Client: What surface does this nanobody cover on its target, the 2'-5' RNA ligase from Planococcaceae?

Target: MQVLVLRFDYKLSTKLEHDSKDLHLASRRGNETQMPPHISLFSFEKINPATLKEQVNKWIEQQKQLDISFSSLGFFKQNGTFFVAPVVTKELETFHRELFSLISHLHTNEISPYLPGKWVPHSSLINKVPLTAWGPLFQRASLAFEPQSGKAVALECWSIVNGHAQTEWTYFLK

Starting binder: QVQLVESGGGLVQVGGSLRLSCVVSGSISSTAAMGWYRQAPGKRREMVADIIARGFANYAGSVKGRFTISRDNAKKTSYLQMNNVKPEDTGVYYCRLIDDGIYWGQGTQVTVSS

This is the structural model for those sequences.
Amino acid sequence: MQVLVLRFDYKLSTKLEHDSKDLHLASRRGNETQMPPHISLFSFEKINPATLKEQVNKWIEQQKQLDISFSSLGFFKQNGTFFVAPVVTKELETFHRELFSLISHLHTNEISPYLPGKWVPHSSLINKVPLTAWGPLFQRASLAFEPQSGKAVALECWSIVNGHAQTEWTYFLK
Amino acid sequence: QVQLVESGGGLVQVGGSLRLSCVVSGSISSTAAMGWYRQAPGKRREMVADIIARGFANYAGSVKGRFTISRDNAKKTSYLQMNNVKPEDTGVYYCRLIDDGIYWGQGTQVTVSS
């Protein structure tokens, strides 16, 4: 599986890593390796990372860093996911829509969550939380939550191998 | 409601040229993306060209250097200039808009004859 992701500046990434680690420790999952903090833009069942690079390389050279403001805590109940949600600025929405238009012809079965108008941008803190742990863990997360902001500084392509992200390429935003 | 209307399809000789137009009616965002897809009989619909509002364009390998996509944002119109057409360019050409969702036109037939 390949994923296109936005990566954050060092300060915001470090804060989100800390928040994620806190929840993993509180749920007795401190030994789990965490993916770096990110917003997923699009995923593919299988695609050559070089093909994706060719589709975006000229467009990405003109993209500026994005202001990211995580203003709320949320969850996806079916996946057991707790996440922070960014303010959906015009710039973030435009970045996603333009990327989608450049790569959507390479289509996978996962296109529906990333459709313009249906995409729910988020940065996951913890996944696969069982219902038995839900109440206390979400209470902890909600009481610890503080609005936080920074910049999206890079577009990356990842291959997901055994639950680990392997970076295939990185483009830094201006 | 957003509607897309293609025009300019028809019969064209091998090596000839044809220009397709797609007019969008209704309200669309200034960042909407436009594109052209085609479907030959018995084949899947395939991308031909895409263009974002800022003018970046992508092309299928089979049409690169022969076809040019352009847009007029004020007229909410995209154009596909088809040059040096080949028999494999025959099919129904669909306009696509990406805005708050994906929108398709009804299609226009292009037939390349020898």
């Amino acid at each position: 599986m390949q994923v296109l992701v936005l990566r954050f500046d060092y300060k915001l990434s470090t804060k989100l890593e800390h928040d994620s680690k806190d929840l993993h420790l509180a749920s007795r999952r401190g030994n789990e390796t965490q993916m770096p903090p990110h917003i997923s833009l699009f995923s593919f069942e299988k695609i050559n990372p070089a093909t994706l690079k060719e589709q975006v390389n000229k467009w990405i050279e003109q993209q500026k860093q994005l202001d990211i403001s995580f203003s709320s805590l949320g969850f996806f109940k079916q996946n057991g996911t707790f996440f922070v949600a960014p303010v959906v600025t015009k710039e973030l929405e435009t970045f996603h829509r333009e990327l989608f238009s450049l790569i959507s012809h390479l289509h996978t079965n996962e296109i529906s969550p990333y459709l313009p108008g249906k995409w729910v941008p988020h940065s996951s803190l913890i996944n696969k939380v069982p219902l038995t742990a839900w109440g206390p863990l979400f209470q902890r997360a909600s009481l610890a939550f503080e609005p936080q902001s920074g910049k999206a500084v890079a577009l990356e392509c990842w291959s997901i191998v055994n639950g680990h992200a392997q970076t295939e390429w990185t483009y830094f935003l201006k | 409601q957003v509607q897309l209307v293609e025009s300019g399809g028809g019969l064209v000789q091998v090596g000839g040229s044809l220009r397709l137009s797609c007019v969008v009616s209704g309200s669309i965002s200034s960042t909407a993306a436009m594109g052209w897809y085609r479907q030959a009989p018995g084949k899947r619909r395939e991308m031909v060209a895409d263009i974002i509002a800022r003018g970046f364009a992508n092309y299928a390998g089979s049409v690169k250097g022969r076809f040019t996509i352009s847009r007029d944002n004020a007229k909410k119109t995209s154009y596909l200039q088809m040059n040096n057409v080949k028999p494999e360019d025959t099919g129904v050409y669909y306009c696509r808009l990406i805005d708050d969702g994906i929108y398709w036109g009804q299609g226009t037939q292009v037939t390349v004859s020898s």

Consultant: It covers two helical stretches and a neighbouring loop. All structures and binding effects here come from computation, not measurement. Numbering runs sequentially along each chain, with no antibody scheme.

Client: The starting binder is our first reference. Its Phe56 rests against target Lys58 and Trp59, while its Asp99 makes a salt bridge and backbone hydrogen bond to target Arg97. Does F56S/D99E make it less effective?

Consultant: Yes, it is predicted to be far less effective, with no reliable pose. Losing the aromatic ring is a plausible cause, though either substitution could contribute.

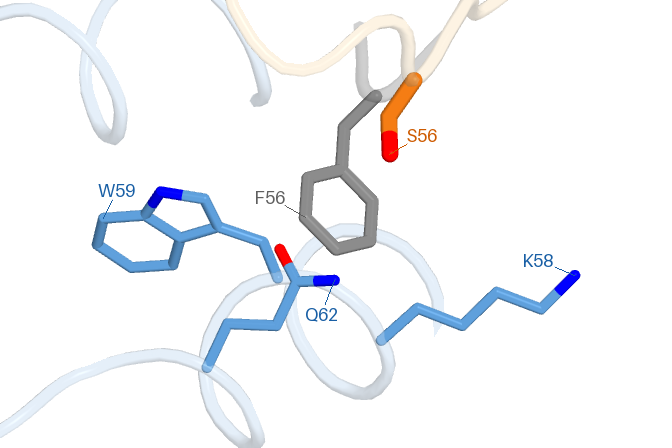
F56S near target Lys58, Trp59 and Gln62, with the old side chain gray, the new one orange and target residues blue. Dashes in these pictures mark polar contacts in a single prediction; some don't hold up in repeat predictions, and the text doesn't count them.

Client: Binder Ile52 and Arg54 meet target Glu98, through packing and a salt bridge respectively; the arginine also hydrogen-bonds to target Gln62. Is binding lower or higher after I52A/R54S?

Consultant: Predicted binding is lower. The placement is uncertain, but shortening both side chains probably sacrifices packing and charge pairing.

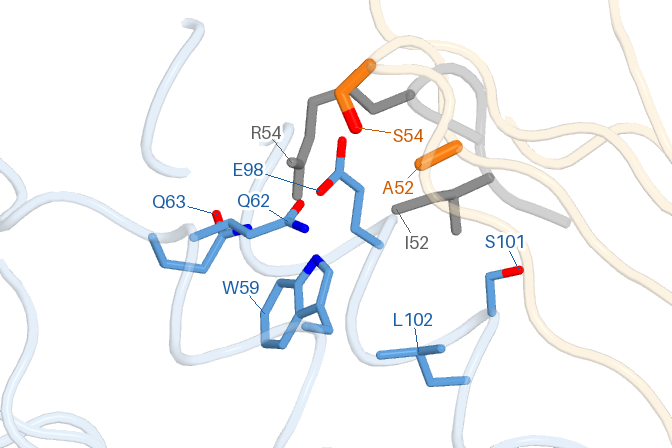
I52A/R54S near target Gln62, Glu98 and Leu102.

Client: R54Q/D100Q replaces that arginine and binder Asp100, which grazes target Arg97, Pro116 and Gly117. Does it compromise recognition?

Consultant: Yes, modelled recognition suffers. No dependable pose emerges, but glutamine cannot form the salt bridge to target Glu98, which may matter.

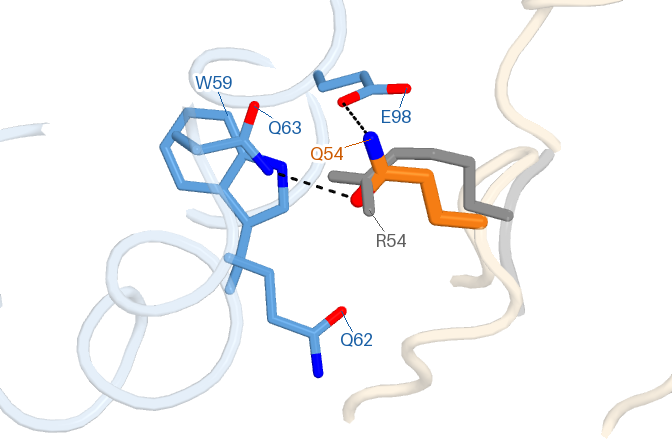
R54Q near target Gln62 and Glu98.

Client: Binder Ile52 lies against target Glu98, and binder Gly101 skims target Pro116. I'm curious whether I52L/G101D holds the target more firmly.

Consultant: Yes, far more firmly by prediction, and this variant becomes the reference. Binder Leu52 still meets target Glu98, now with added packing from binder Arg54, while binder Asp101 brushes target Leu115. Binder Asp100 gains a backbone hydrogen bond with target Gly117, though binder Ser29 and Ile98 loosen from target Arg97 and Pro116, respectively. The loops may simply settle better together.

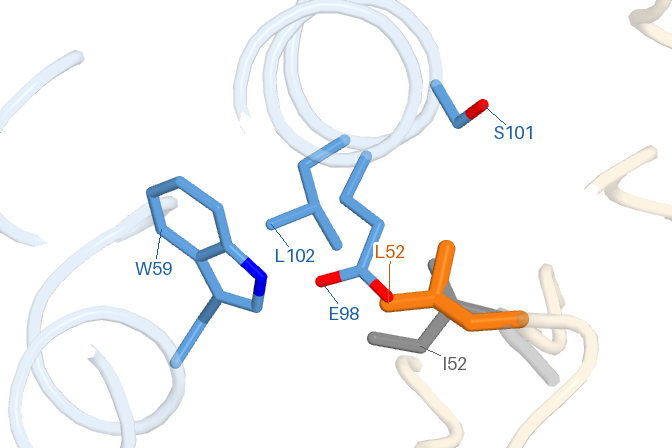
I52L near target Glu98 and Leu102.

Client: In CDR3, binder Arg96 hydrogen-bonds to target Ser104, and binder Ile98 covers target Phe100 and Ser101. Does R96L/I98T give better affinity?

Consultant: No, far poorer predicted affinity, without a trustworthy pose. Leucine's side chain cannot hydrogen-bond and threonine offers less hydrophobic surface, so both may hurt.

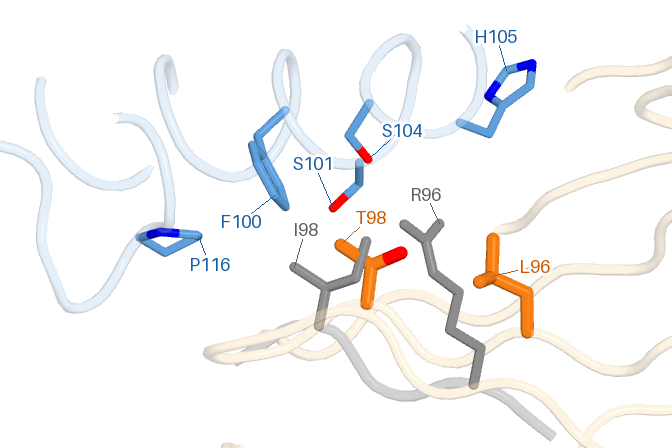
R96L/I98T near target Phe100, Ser101 and Ser104.

Client: Binder Ala32 and Ala33, in CDR1, hardly reach target Arg97 and Ser101, respectively. Quick check on A32S/A33G: gain, loss, or wash?

Consultant: A computed wash, so the reference stays. Both replacements remain marginal contacts, which probably explains it.

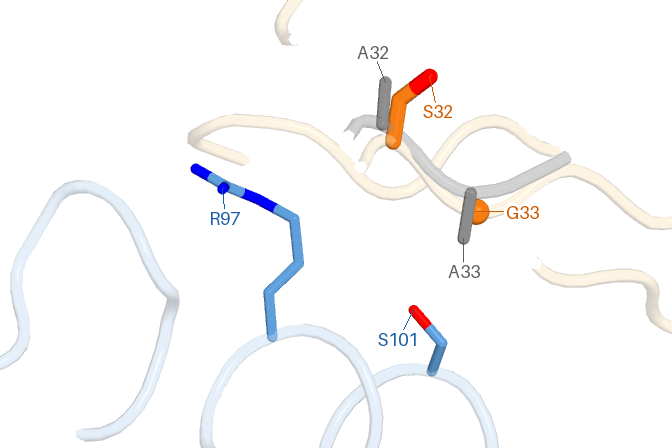
A32S/A33G near target Arg97 and Ser101.

Client: Binder Asn58 hydrogen-bonds to target Gln55, and binder Asp99 pairs with target Arg97. Does N58Q/D99V render the binder less effective?

Consultant: No, it is predicted to be more effective and becomes the reference. Binder Gln58 switches to target Leu102, packing there and hydrogen-bonding to its backbone. Binder Val99 loses the salt bridge but keeps the backbone bond, and binder Arg96 gains a bond to target Ser101's backbone. The new contacts may outweigh the lost charge pair.

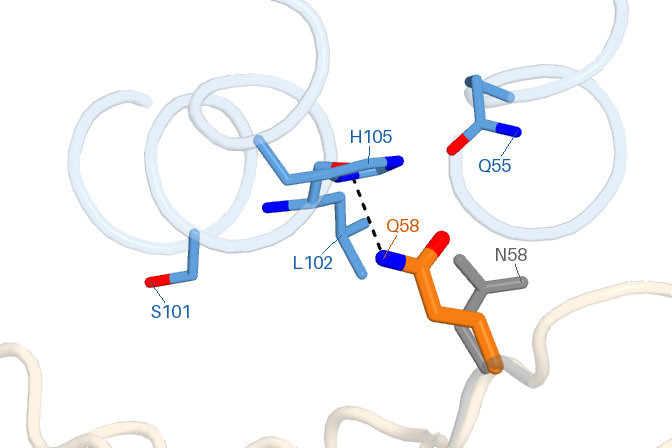
N58Q near target Gln55 and Leu102.

Client: Binder Asp50 lightly touches target Ser101 and His105, and binder Asp101 now rests on target Leu115. Is binding lower or higher after D50G/D101S?

Consultant: Lower, as modelled. Binder Gly50 has no lasting contact and binder Ser101 only grazes target Leu115, so the smaller residues probably cover less surface.

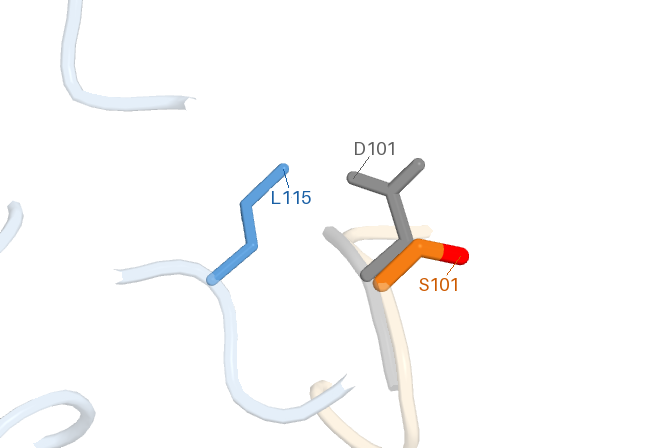
D101S near target Leu115.

Client: Binder Phe56 now nestles among target Lys58, Trp59, Gln62 and Leu102, while binder Val99 has its backbone bond to target Arg97. Does F56Y/V99N compromise recognition?

Consultant: No, predicted recognition improves, making this the reference. Binder Tyr56 keeps the packing and adds a hydrogen bond to target Trp59's backbone, while binder Asn99 preserves the backbone bond. Binder Lys64 also no longer sits near the like-charged target Lys58. The added hydroxyl plausibly helps, but its effect is not isolated.

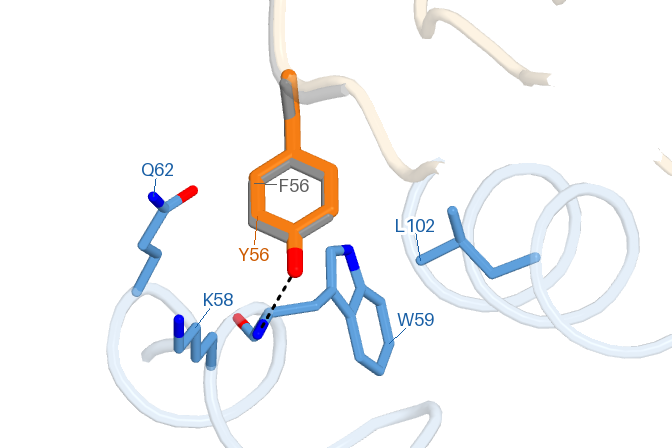
F56Y near target Lys58, Trp59, Gln62 and Leu102.

Client: Binder Leu52 contacts target Glu98 and Leu102, and binder Asp100 pairs backbones with target Gly117. Does L52V/D100I leave the target more firmly bound?

Consultant: No, far less firmly in the prediction. Binder Val52 misses target Leu102, and binder Arg54 and Tyr56 each lose some packing. Binder Ile100 keeps the backbone bond. Valine may be too short to support its CDR2 neighbours, though the isoleucine could also cost something.

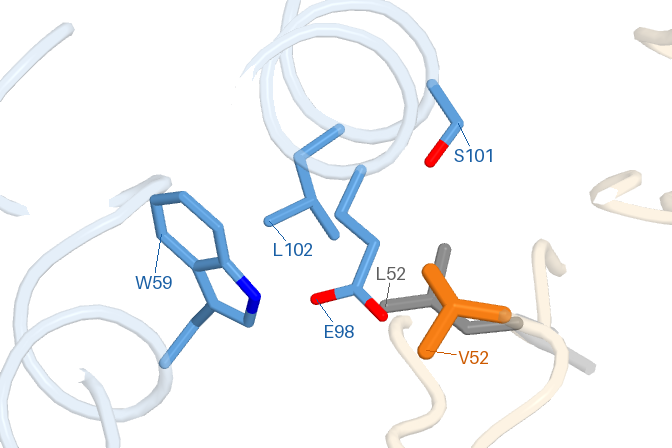
L52V near target Glu98 and Leu102.

Client: Binder Asp100 and Asp101 meet target Gly117 and Leu115, respectively. Does D100N/D101G improve affinity over the reference?

Consultant: No, predicted affinity is about equal, and the reference stands. Binder Asn100 hydrogen-bonds to target Arg97 and leans on target Gly117, while binder Gly101 pairs backbones with target Pro116. One set of contacts seems to replace another.

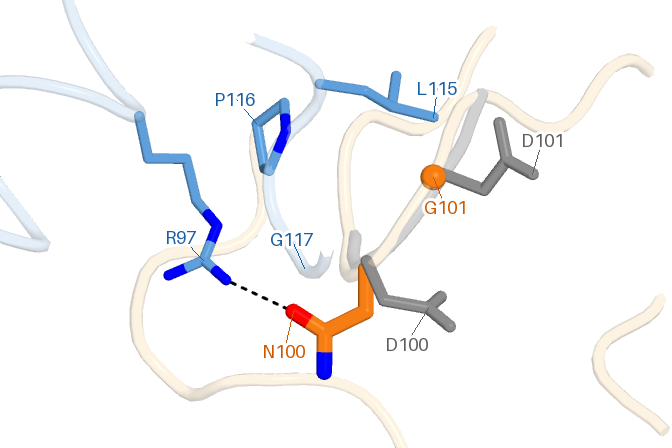
D100N/D101G near target Arg97, Leu115, Pro116 and Gly117.

Client: Binder Ser29 just reaches target Arg97, and binder Tyr56 fills the site around target Trp59. S29A/Y56N: gain, loss, or wash?

Consultant: A large predicted loss. Binder Ala29 stays peripheral, binder Asn56 offers only a hydrogen bond to target Gln62, and binder Leu52 loses target Leu102. The missing ring is the likelier cause.

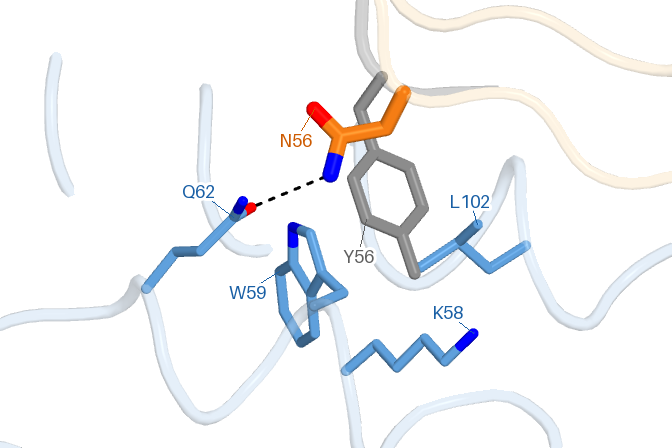
Y56N near target Lys58, Trp59, Gln62 and Leu102.

Client: S29D/N99S changes that same serine and binder Asn99, with its backbone bond to target Arg97. Is the binder less effective?

Consultant: No, about equally effective as modelled, so the reference is unchanged. Binder Ser99 retains the bond. Binder Asp29 forms salt bridges with target Lys90 and Arg97 but approaches target Glu93, and binder Lys64 again nears target Lys58. Repulsion may cancel the attraction.

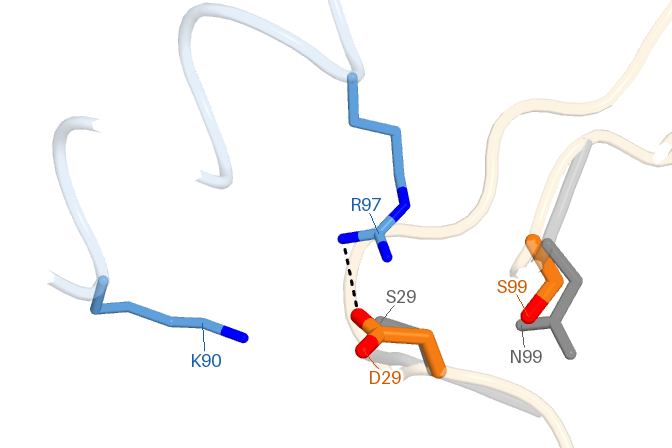
S29D/N99S near target Lys90 and Arg97.

Client: Binder Ile98 sits on target Phe100 and Ser101, and binder Asp100 bonds to target Gly117. Is binding lower or higher after I98M/D100W?

Consultant: Predicted binding is far lower. The old contacts persist, and binder Met98 and Trp100 add packing against target Pro116 and Gly117, respectively, so the contacts don't explain this result.

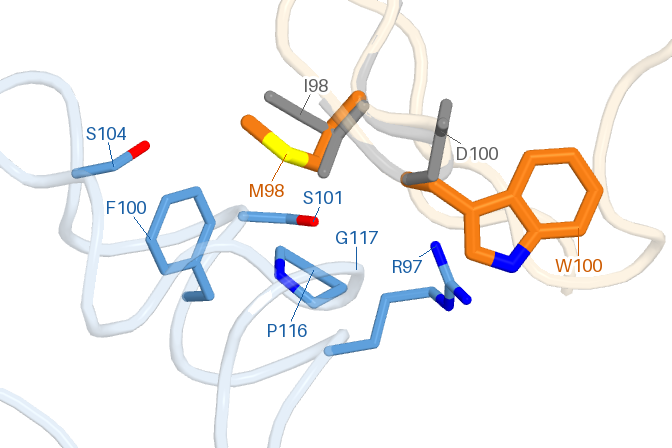
I98M/D100W near target Phe100, Ser101, Pro116 and Gly117.

Client: Binder Thr31 hydrogen-bonds to target Arg97, and binder Tyr56 lies against target Trp59 and its neighbours. Does T31R/Y56E compromise recognition?

Consultant: Yes, severely, by prediction. Binder Arg31 touches target Thr94 and forms a salt bridge with target Glu93, but approaches the positive target Arg97. Binder Glu56 scarcely reaches the ring's former site, and binder Leu52 loses target Leu102. Lost packing and repulsion may both contribute.

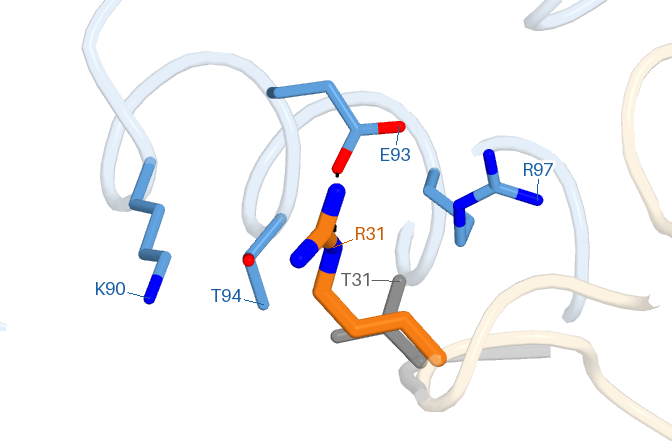
T31R near target Glu93, Thr94 and Arg97.

Client: T31S/I102P alters that threonine and binder Ile102, which lies across target Phe100 and Leu115. I wonder whether it binds more firmly.

Consultant: No, it is expected to bind far less firmly. Binder Ser31 keeps the hydrogen bond, but binder Pro102 makes no stable contact, and binder Arg96 and Asp100 lose their bonds to target Ser104 and Gly117. Proline probably both removes hydrophobic contact and distorts CDR3.

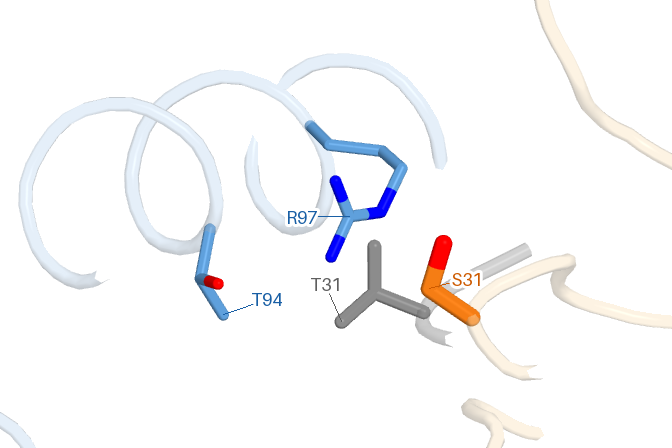
T31S near target Thr94 and Arg97.

Client: Which design comes out best?

Consultant: The one carrying I52L/F56Y/N58Q/D99N/G101D. It has a confidently modelled interface and is predicted to bind far better than the start.

Final binder: QVQLVESGGGLVQVGGSLRLSCVVSGSISSTAAMGWYRQAPGKRREMVADILARGYAQYAGSVKGRFTISRDNAKKTSYLQMNNVKPEDTGVYYCRLINDDIYWGQGTQVTVSS

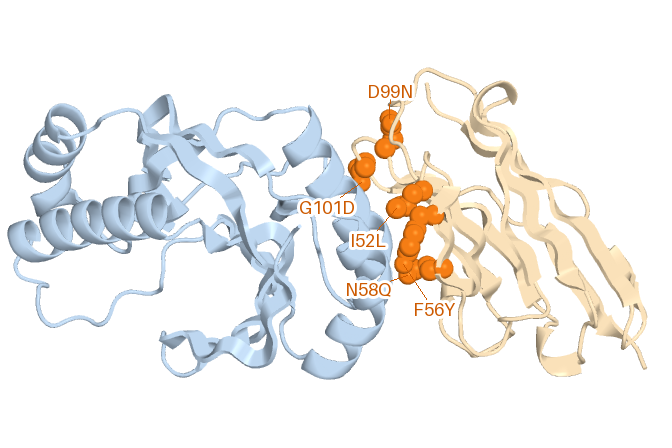
The final complex, with the target pale blue, the binder pale orange and side chains that differ from the start as orange spheres.

Client: So what does this target want from a binder?

Consultant: Substitutions come in pairs here, so individual preferences are inferred. In CDR2, the predictions favor an aromatic ring at binder position 56, preferably tyrosine, against target Trp59. They also favor binder Leu52 and Gln58 reaching target Leu102, and binder Arg54 pairing with target Glu98.

In CDR3, they favor binder Ile98 and Ile102 over target Phe100, binder Arg96 bonding to target Ser104, and backbone pairing with the target loop around Gly117. Binder position 99 bonds through the backbone and tolerates several side chains. Elsewhere, binder Thr31 supplies a small hydrogen-bonding partner for target Arg97, while binder Tyr37 and Met47 cover target His105 but remain untested.

The predictions argue against removing the binder's ring at 56, shortening its side chains at 52 or 54, and placing bulky hydrophobic residues at 100 or proline at 102. Extra salt bridges at the rim bring no evident predicted gain.